# Reading an antibody interface, one mutant at a time

The surface covered by this antibody had two sides to its chemistry. One was a stretch of strands bearing leucine, valine and aromatic side chains. The other was a group of loops, rich in aspartate and glutamate but also presenting arginine. Both belong to our target, an FeS cluster biogenesis domain-containing protein from Flammeovirga.

Target sequence: MLDLKENILDKLAGLYSGKLFKVVDDFKYEVDAQTSITVDEMNNLRLEIIMDGCESGETMPLATKEVGSDMFEVCYNDREESLEGKVDLLNRMLSFKVESPRSGETQFVGCI

Starting antibody Fv: VH: QITLKESGPTLVKPTQTLTLTCTVSGFSVKYYDIHWIRQPPGKALEWLGVIPIFGPITYNAAFMSRLTITKDNSKNQVVLTMNNMDPVDTATYYCARLPVFQSRFDYWGQGTLVTVSS VL: DIQMTQSPSSLSASVGDRVTITCKASQDVGKYLAWYQQKPGKAPKLLIYDASKRATGVPDRFSGSGYGTDFTFTISSLQPEDIATYFCQQYYSSRITFGQGTKLEIK

Every structure and outcome here came from a predictive model, and binding was never measured.

I'll label antibody residues HC or LC, for heavy or light chain, and any residue without a label is the target's. Numbering is sequential along each chain. Each mutant was built on, and compared with, the best design so far, which I'll call the reference.

## 1. HC G55M/LC K31N

We begin with HC G55M/LC K31N, which scored far below the starting design. In CDR-L1, LC Lys31 had formed salt bridges with Asp78 and Glu81, while HC Gly55 in CDR-H2 had grazed Val24 and Tyr29. The mutant could not be placed reliably on the target. Lost charge or added bulk might have been responsible, and the starting design remained the reference.

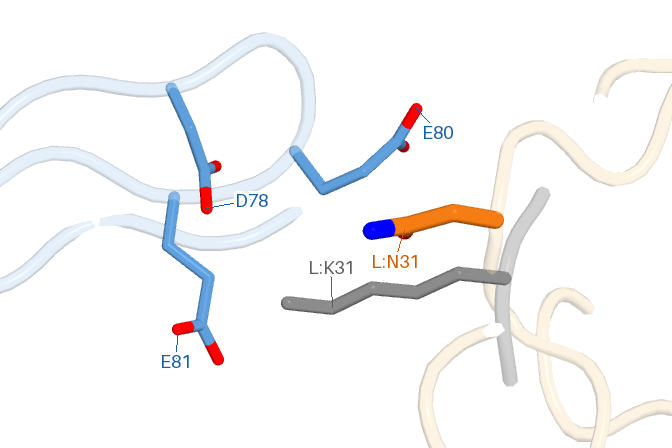
LC K31N is shown near target Asp78, Glu80 and Glu81, with the old side chain gray, the new one orange and target residues blue. Here and below, any dashes link polar atoms that lie close in one sampled model; the discussion ignores those that don't recur across predictions.

## 2. HC Y32H/S103G

HC Y32H/S103G scored about level with the reference and was not kept. HC Tyr32 had rested against Met51 and hydrogen-bonded to its backbone, whereas histidine only brushed Asp52. HC Ser28 gained a hydrogen bond to Asp52, perhaps compensating. HC position 103 stayed marginally in touch with Ser56.

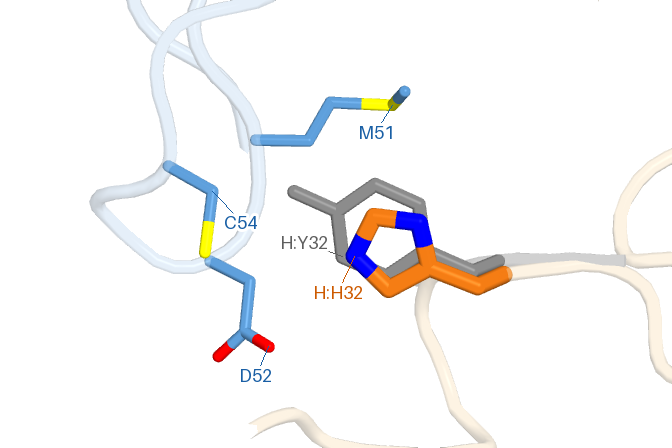
HC Y32H is shown beside target Met51, Asp52 and Cys54.

## 3. HC Q102R/LC Y92E

The pair HC Q102R/LC Y92E was computed to be neutral, leaving the reference in place. The CDR-H3 arginine exchanged glutamine's backbone hydrogen bond to Ser56 for salt bridges with Glu58 and Glu81. LC position 92 shifted from Pro101 to Arg102. Meanwhile, LC Tyr49 lost its packing against Glu58 and LC Tyr91 its backbone hydrogen bond to Arg102, so gains and losses may have cancelled.

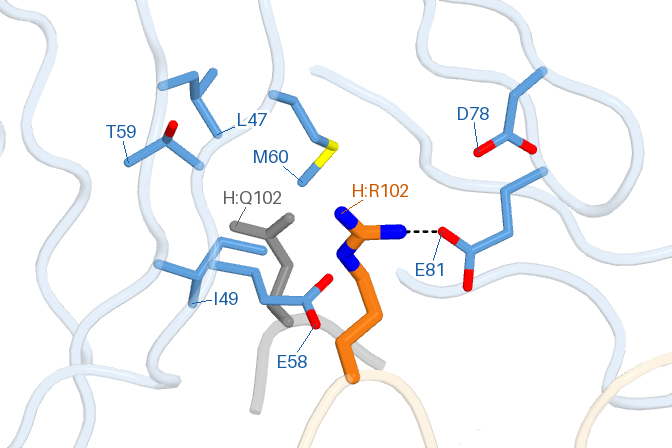
HC Q102R is shown among target residues including Glu58, Met60 and Glu81.

## 4. HC S103G/F105D

With HC S103G/F105D, the score hardly moved, and neither mutation was retained. HC Phe105 had lain along Glu55, Ser56 and Gly57, and HC Ser103 had just reached Ser56. Neither replacement held a consistent contact, which suggests that this aromatic packing contributed little.

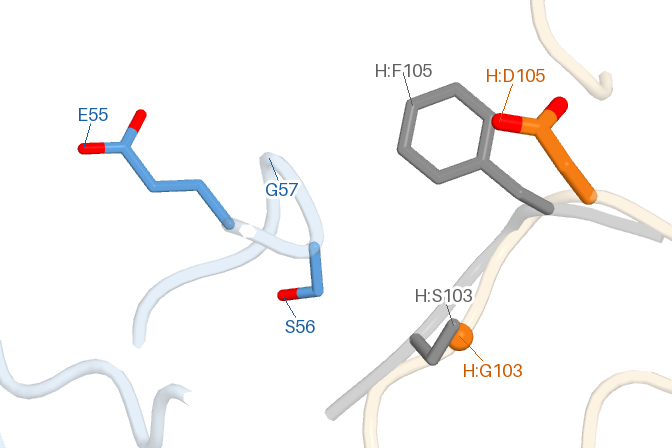
HC S103G/F105D is shown alongside target Glu55, Ser56 and Gly57.

## 5. HC Y31R/LC Y49D

HC Y31R/LC Y49D was computed to be strongly unfavorable and was discarded. HC Tyr31 in CDR-H1 had nestled against Val31, Asp32, Met51 and Asp52, and the framework residue LC Tyr49 had hydrogen-bonded to Glu58. No dependable complex emerged for the mutant. An aspartate facing Glu58 could be repelled, but losing the HC ring might have mattered just as much.

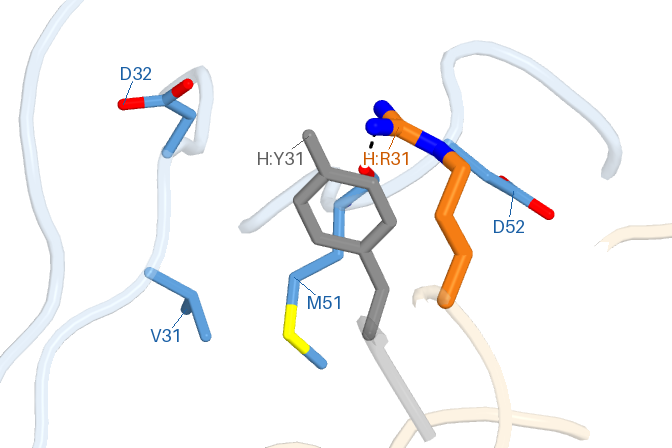
HC Y31R is shown with target Val31, Asp32, Met51 and Asp52.

## 6. LC G30A/Y92A

The double alanine mutant, LC G30A/Y92A, scored much like the reference and did not replace it. LC Tyr92 in CDR-L3 had leaned on Pro101, while alanine merely skimmed Arg102. LC position 30 stayed at the fringe of Glu80, and LC Lys31 gained a salt bridge to that glutamate. The ring against Pro101 appeared dispensable in this setting.

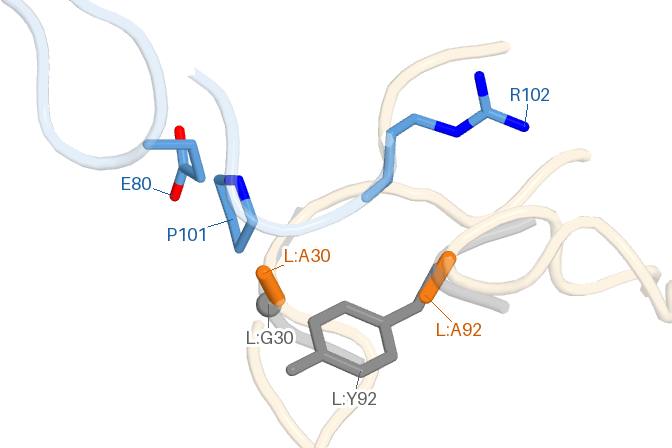
LC G30A/Y92A is shown near target Glu80, Pro101 and Arg102.

## 7. HC P56M/LC Y32K

HC P56M/LC Y32K also came out about even and was set aside. LC Tyr32 had contacted Glu80 and Arg102 and hydrogen-bonded to Glu81. Lysine stayed against Glu80 and formed a salt bridge with Glu81, plausibly doing a similar job. HC position 56 lost its faint contact with Val24 and Tyr29, while HC Leu98 and HC Val100 picked up contacts with Arg102.

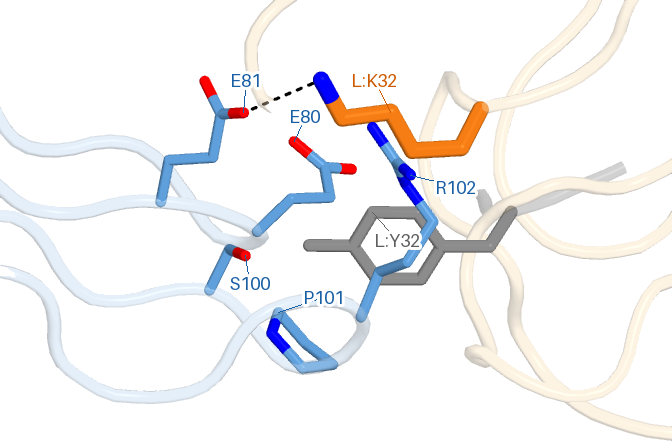
LC Y32K is shown with target residues including Glu80, Glu81 and Arg102.

## 8. HC F54S/LC K31L

Next, HC F54S/LC K31L scored far below the reference and was dropped. HC Phe54 had covered the strand patch around Leu20, Phe21, Tyr29 and Val31, and LC Lys31 had paired with Asp78 and Glu81. The mutant's placement was too uncertain to interpret. With a large hydrophobic group and a positive charge removed together, we cannot assign the blame.

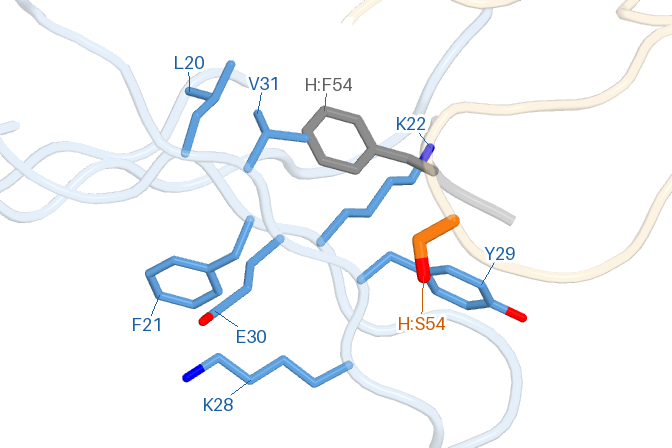
HC F54S is shown overlaid on the earlier design's pose, near target Leu20, Phe21, Tyr29 and Val31.

## 9. HC F101L/LC Y91D

HC F101L/LC Y91D was computed to be favorable and became the new reference. LC Tyr91 had met Arg102 through packing and a backbone hydrogen bond, and aspartate now offered it a salt bridge. HC Phe101 had sat against Ile49, Met60 and Val98, whereas leucine lay on Thr106.

The rest of CDR-H3 adjusted too: HC Gln102 and HC Ser103 engaged Arg102, and HC Arg104 formed a salt bridge with Glu58. Better charge pairing is an appealing explanation, although neither mutation was tested alone.

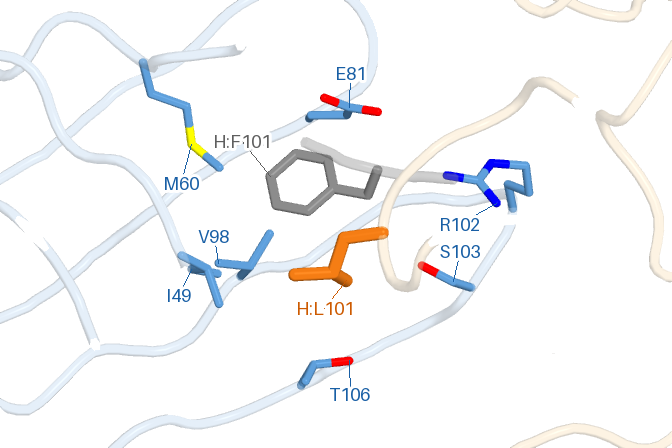
HC F101L is shown among target residues including Ile49, Met60, Val98 and Thr106.

## 10. HC S28N/F54S

Against this new reference, HC S28N/F54S was computed to be very unfavorable and was rejected. HC position 28 kept its backbone hydrogen bond to Asp52. At HC position 54, however, phenylalanine's broad coverage of the strands shrank to a contact with Tyr29, and elsewhere LC Asp91 lost its packing against Arg102. The small, polar serine was the likelier cause, though it was not isolated.

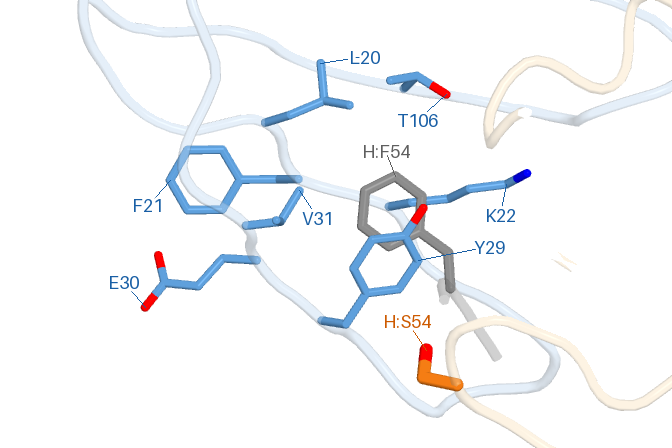
HC F54S is shown against target residues including Leu20, Tyr29, Val31 and Thr106.

## 11. HC F27R/LC Y49R

HC F27R/LC Y49R scored neither clearly above nor below the reference, which stood. LC Arg49 replaced tyrosine's hydrogen bond to Glu58 with a salt bridge, and HC Arg27 made fuller contact with Asp52 than phenylalanine had. Losses elsewhere, including HC Tyr31 against Met51, may have offset these gains.

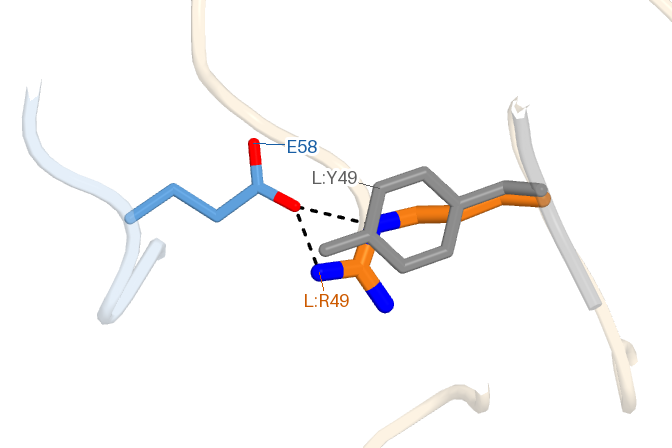
LC Y49R is shown next to target Glu58.

## 12. LC Y32H

On its own, LC Y32H scored below the reference and was not carried forward. Histidine hydrogen-bonded to Glu80 but gave up tyrosine's bond to Glu81 and its packing against Glu80 and Arg102. HC Ser103 also lost its hold on Arg102. Recall that lysine, tolerated here in an earlier pair, still engaged Glu81. Reaching that glutamate may therefore matter more than having a ring.

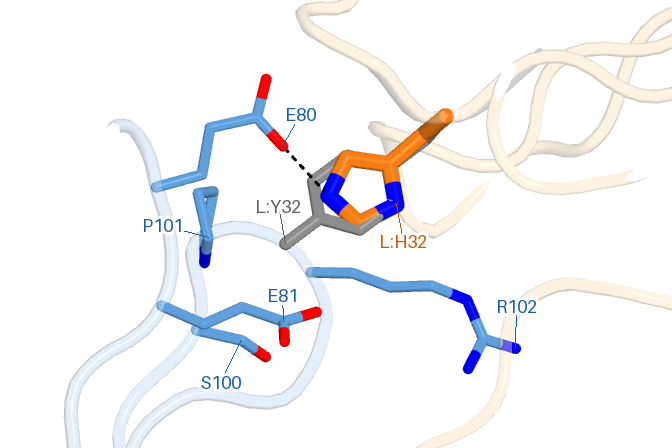
LC Y32H is shown beside target residues including Glu80, Glu81 and Arg102.

## 13. HC F54L

The single mutation HC F54L scored above the reference, and this mutant took its place. Leucine retained Leu20, Tyr29, Glu30 and Val31 while letting go of Phe21, Lys22 and Thr106. HC Pro56 settled against Val24 and Tyr29, and HC Val100 reached Leu20. My reading is that leucine preserved the hydrophobic contact that serine could not, while leaving its neighbors more room than phenylalanine did.

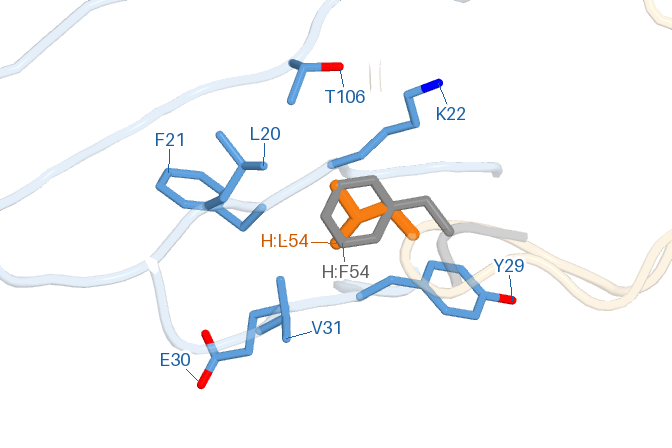
HC F54L is shown with target residues including Leu20, Tyr29, Glu30 and Val31.

## 14. LC R95T

For LC R95T, the computed effect was negligible, so the reference was unchanged. Neither arginine nor threonine at this CDR-L3 position made lasting contact with the target, which fits the result.

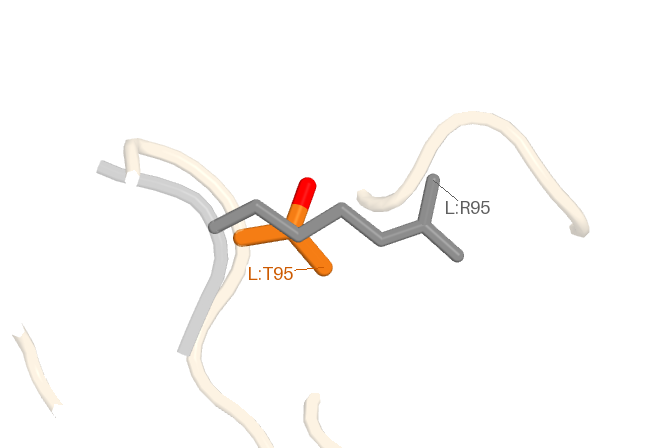
LC R95T is shown with no target residue close enough to draw.

## 15. HC I53V/L98Q

HC I53V/L98Q was computed to be favorable, and both mutations entered the reference. HC Ile53 had only skirted Tyr29, Val31 and Met51, whereas the shorter valine sat against Val31. HC position 98 stayed at the edge of Arg102, and HC Val100 lost contact with Leu20 and Met51. These contacts do not clearly explain the gain or tell us which mutation supplied it.

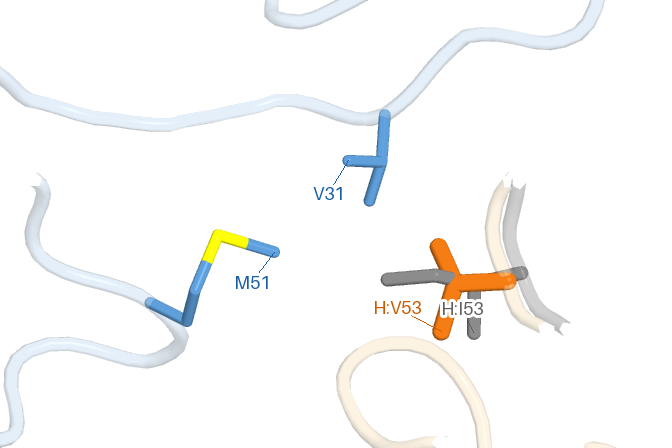
HC I53V is shown near target Val31 and Met51.

## 16. HC S103H/LC G30H

HC S103H/LC G30H scored on a par with the reference and was not adopted. HC His103 kept serine's contact with Arg102 and added a hydrogen bond to Glu81. Where glycine had scarcely reached Glu80, LC His30 hydrogen-bonded to it and touched Pro101. Perhaps in exchange, HC Gln102 lost its backbone bond to Arg102, and LC Tyr32 its packing against Glu80.

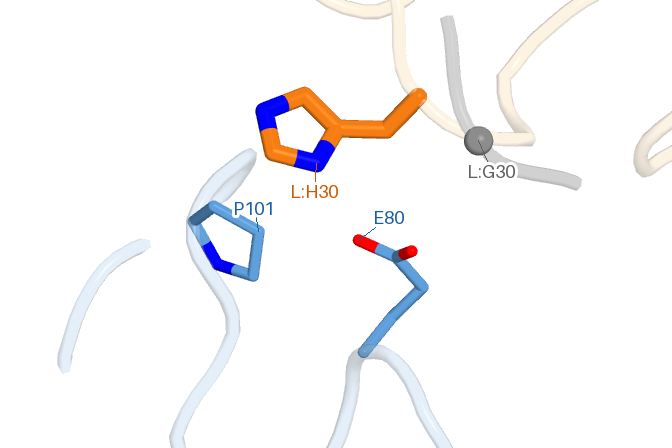
LC G30H is shown beside target Glu80 and Pro101.

## What this target wants from a binder

The best design overall was mutant 15, which carried HC I53V/F54L/L98Q/F101L and LC Y91D. It scored far above the start, and its interface was predicted with confidence.

Final sequence: VH: QITLKESGPTLVKPTQTLTLTCTVSGFSVKYYDIHWIRQPPGKALEWLGVIPVLGPITYNAAFMSRLTITKDNSKNQVVLTMNNMDPVDTATYYCARQPVLQSRFDYWGQGTLVTVSS VL: DIQMTQSPSSLSASVGDRVTITCKASQDVGKYLAWYQQKPGKAPKLLIYDASKRATGVPDRFSGSGYGTDFTFTISSLQPEDIATYFCQQDYSSRITFGQGTKLEIK

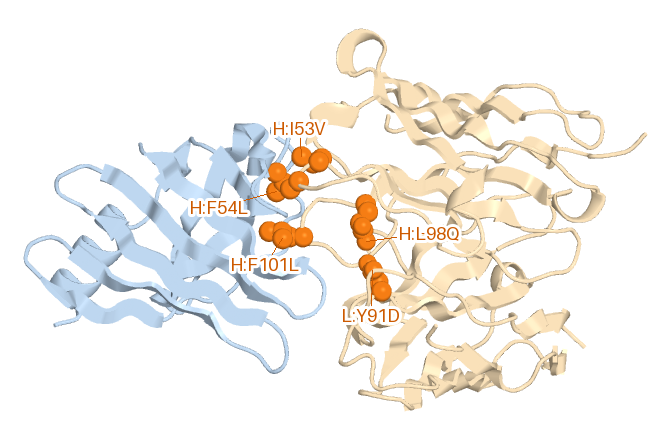
The whole final complex is shown with the target pale blue, the binder pale orange and side chains that differ from the start as orange spheres.

On the strands, the predictions favored moderately sized hydrophobic side chains. The clearest case was leucine at HC position 54, facing Leu20, Tyr29 and Val31, with HC Val53 and HC Pro56 alongside. HC Tyr31 covered Val31, Met51 and Asp52, and HC Leu101 met Thr106.

On the loops, they favored designs with complementary charges and hydrogen bonds: LC Lys31 with Asp78 and Glu81, LC Asp91 with Arg102, and HC Arg104 with Glu58. LC position 32 seemed to need a donor that could reach Glu81, and LC position 49 accepted tyrosine or arginine opposite Glu58. Much of this rests on paired mutations, so the individual roles remain inferences.

The predictions argued against histidine at LC position 32 and, with less direct evidence, against serine at HC position 54, arginine at HC position 31, an uncharged LC position 31 or an acid facing Glu58. Extra polar contacts often brought no net gain. The favored binder kept a hydrophobic fit on the strands while meeting the charges on the loops.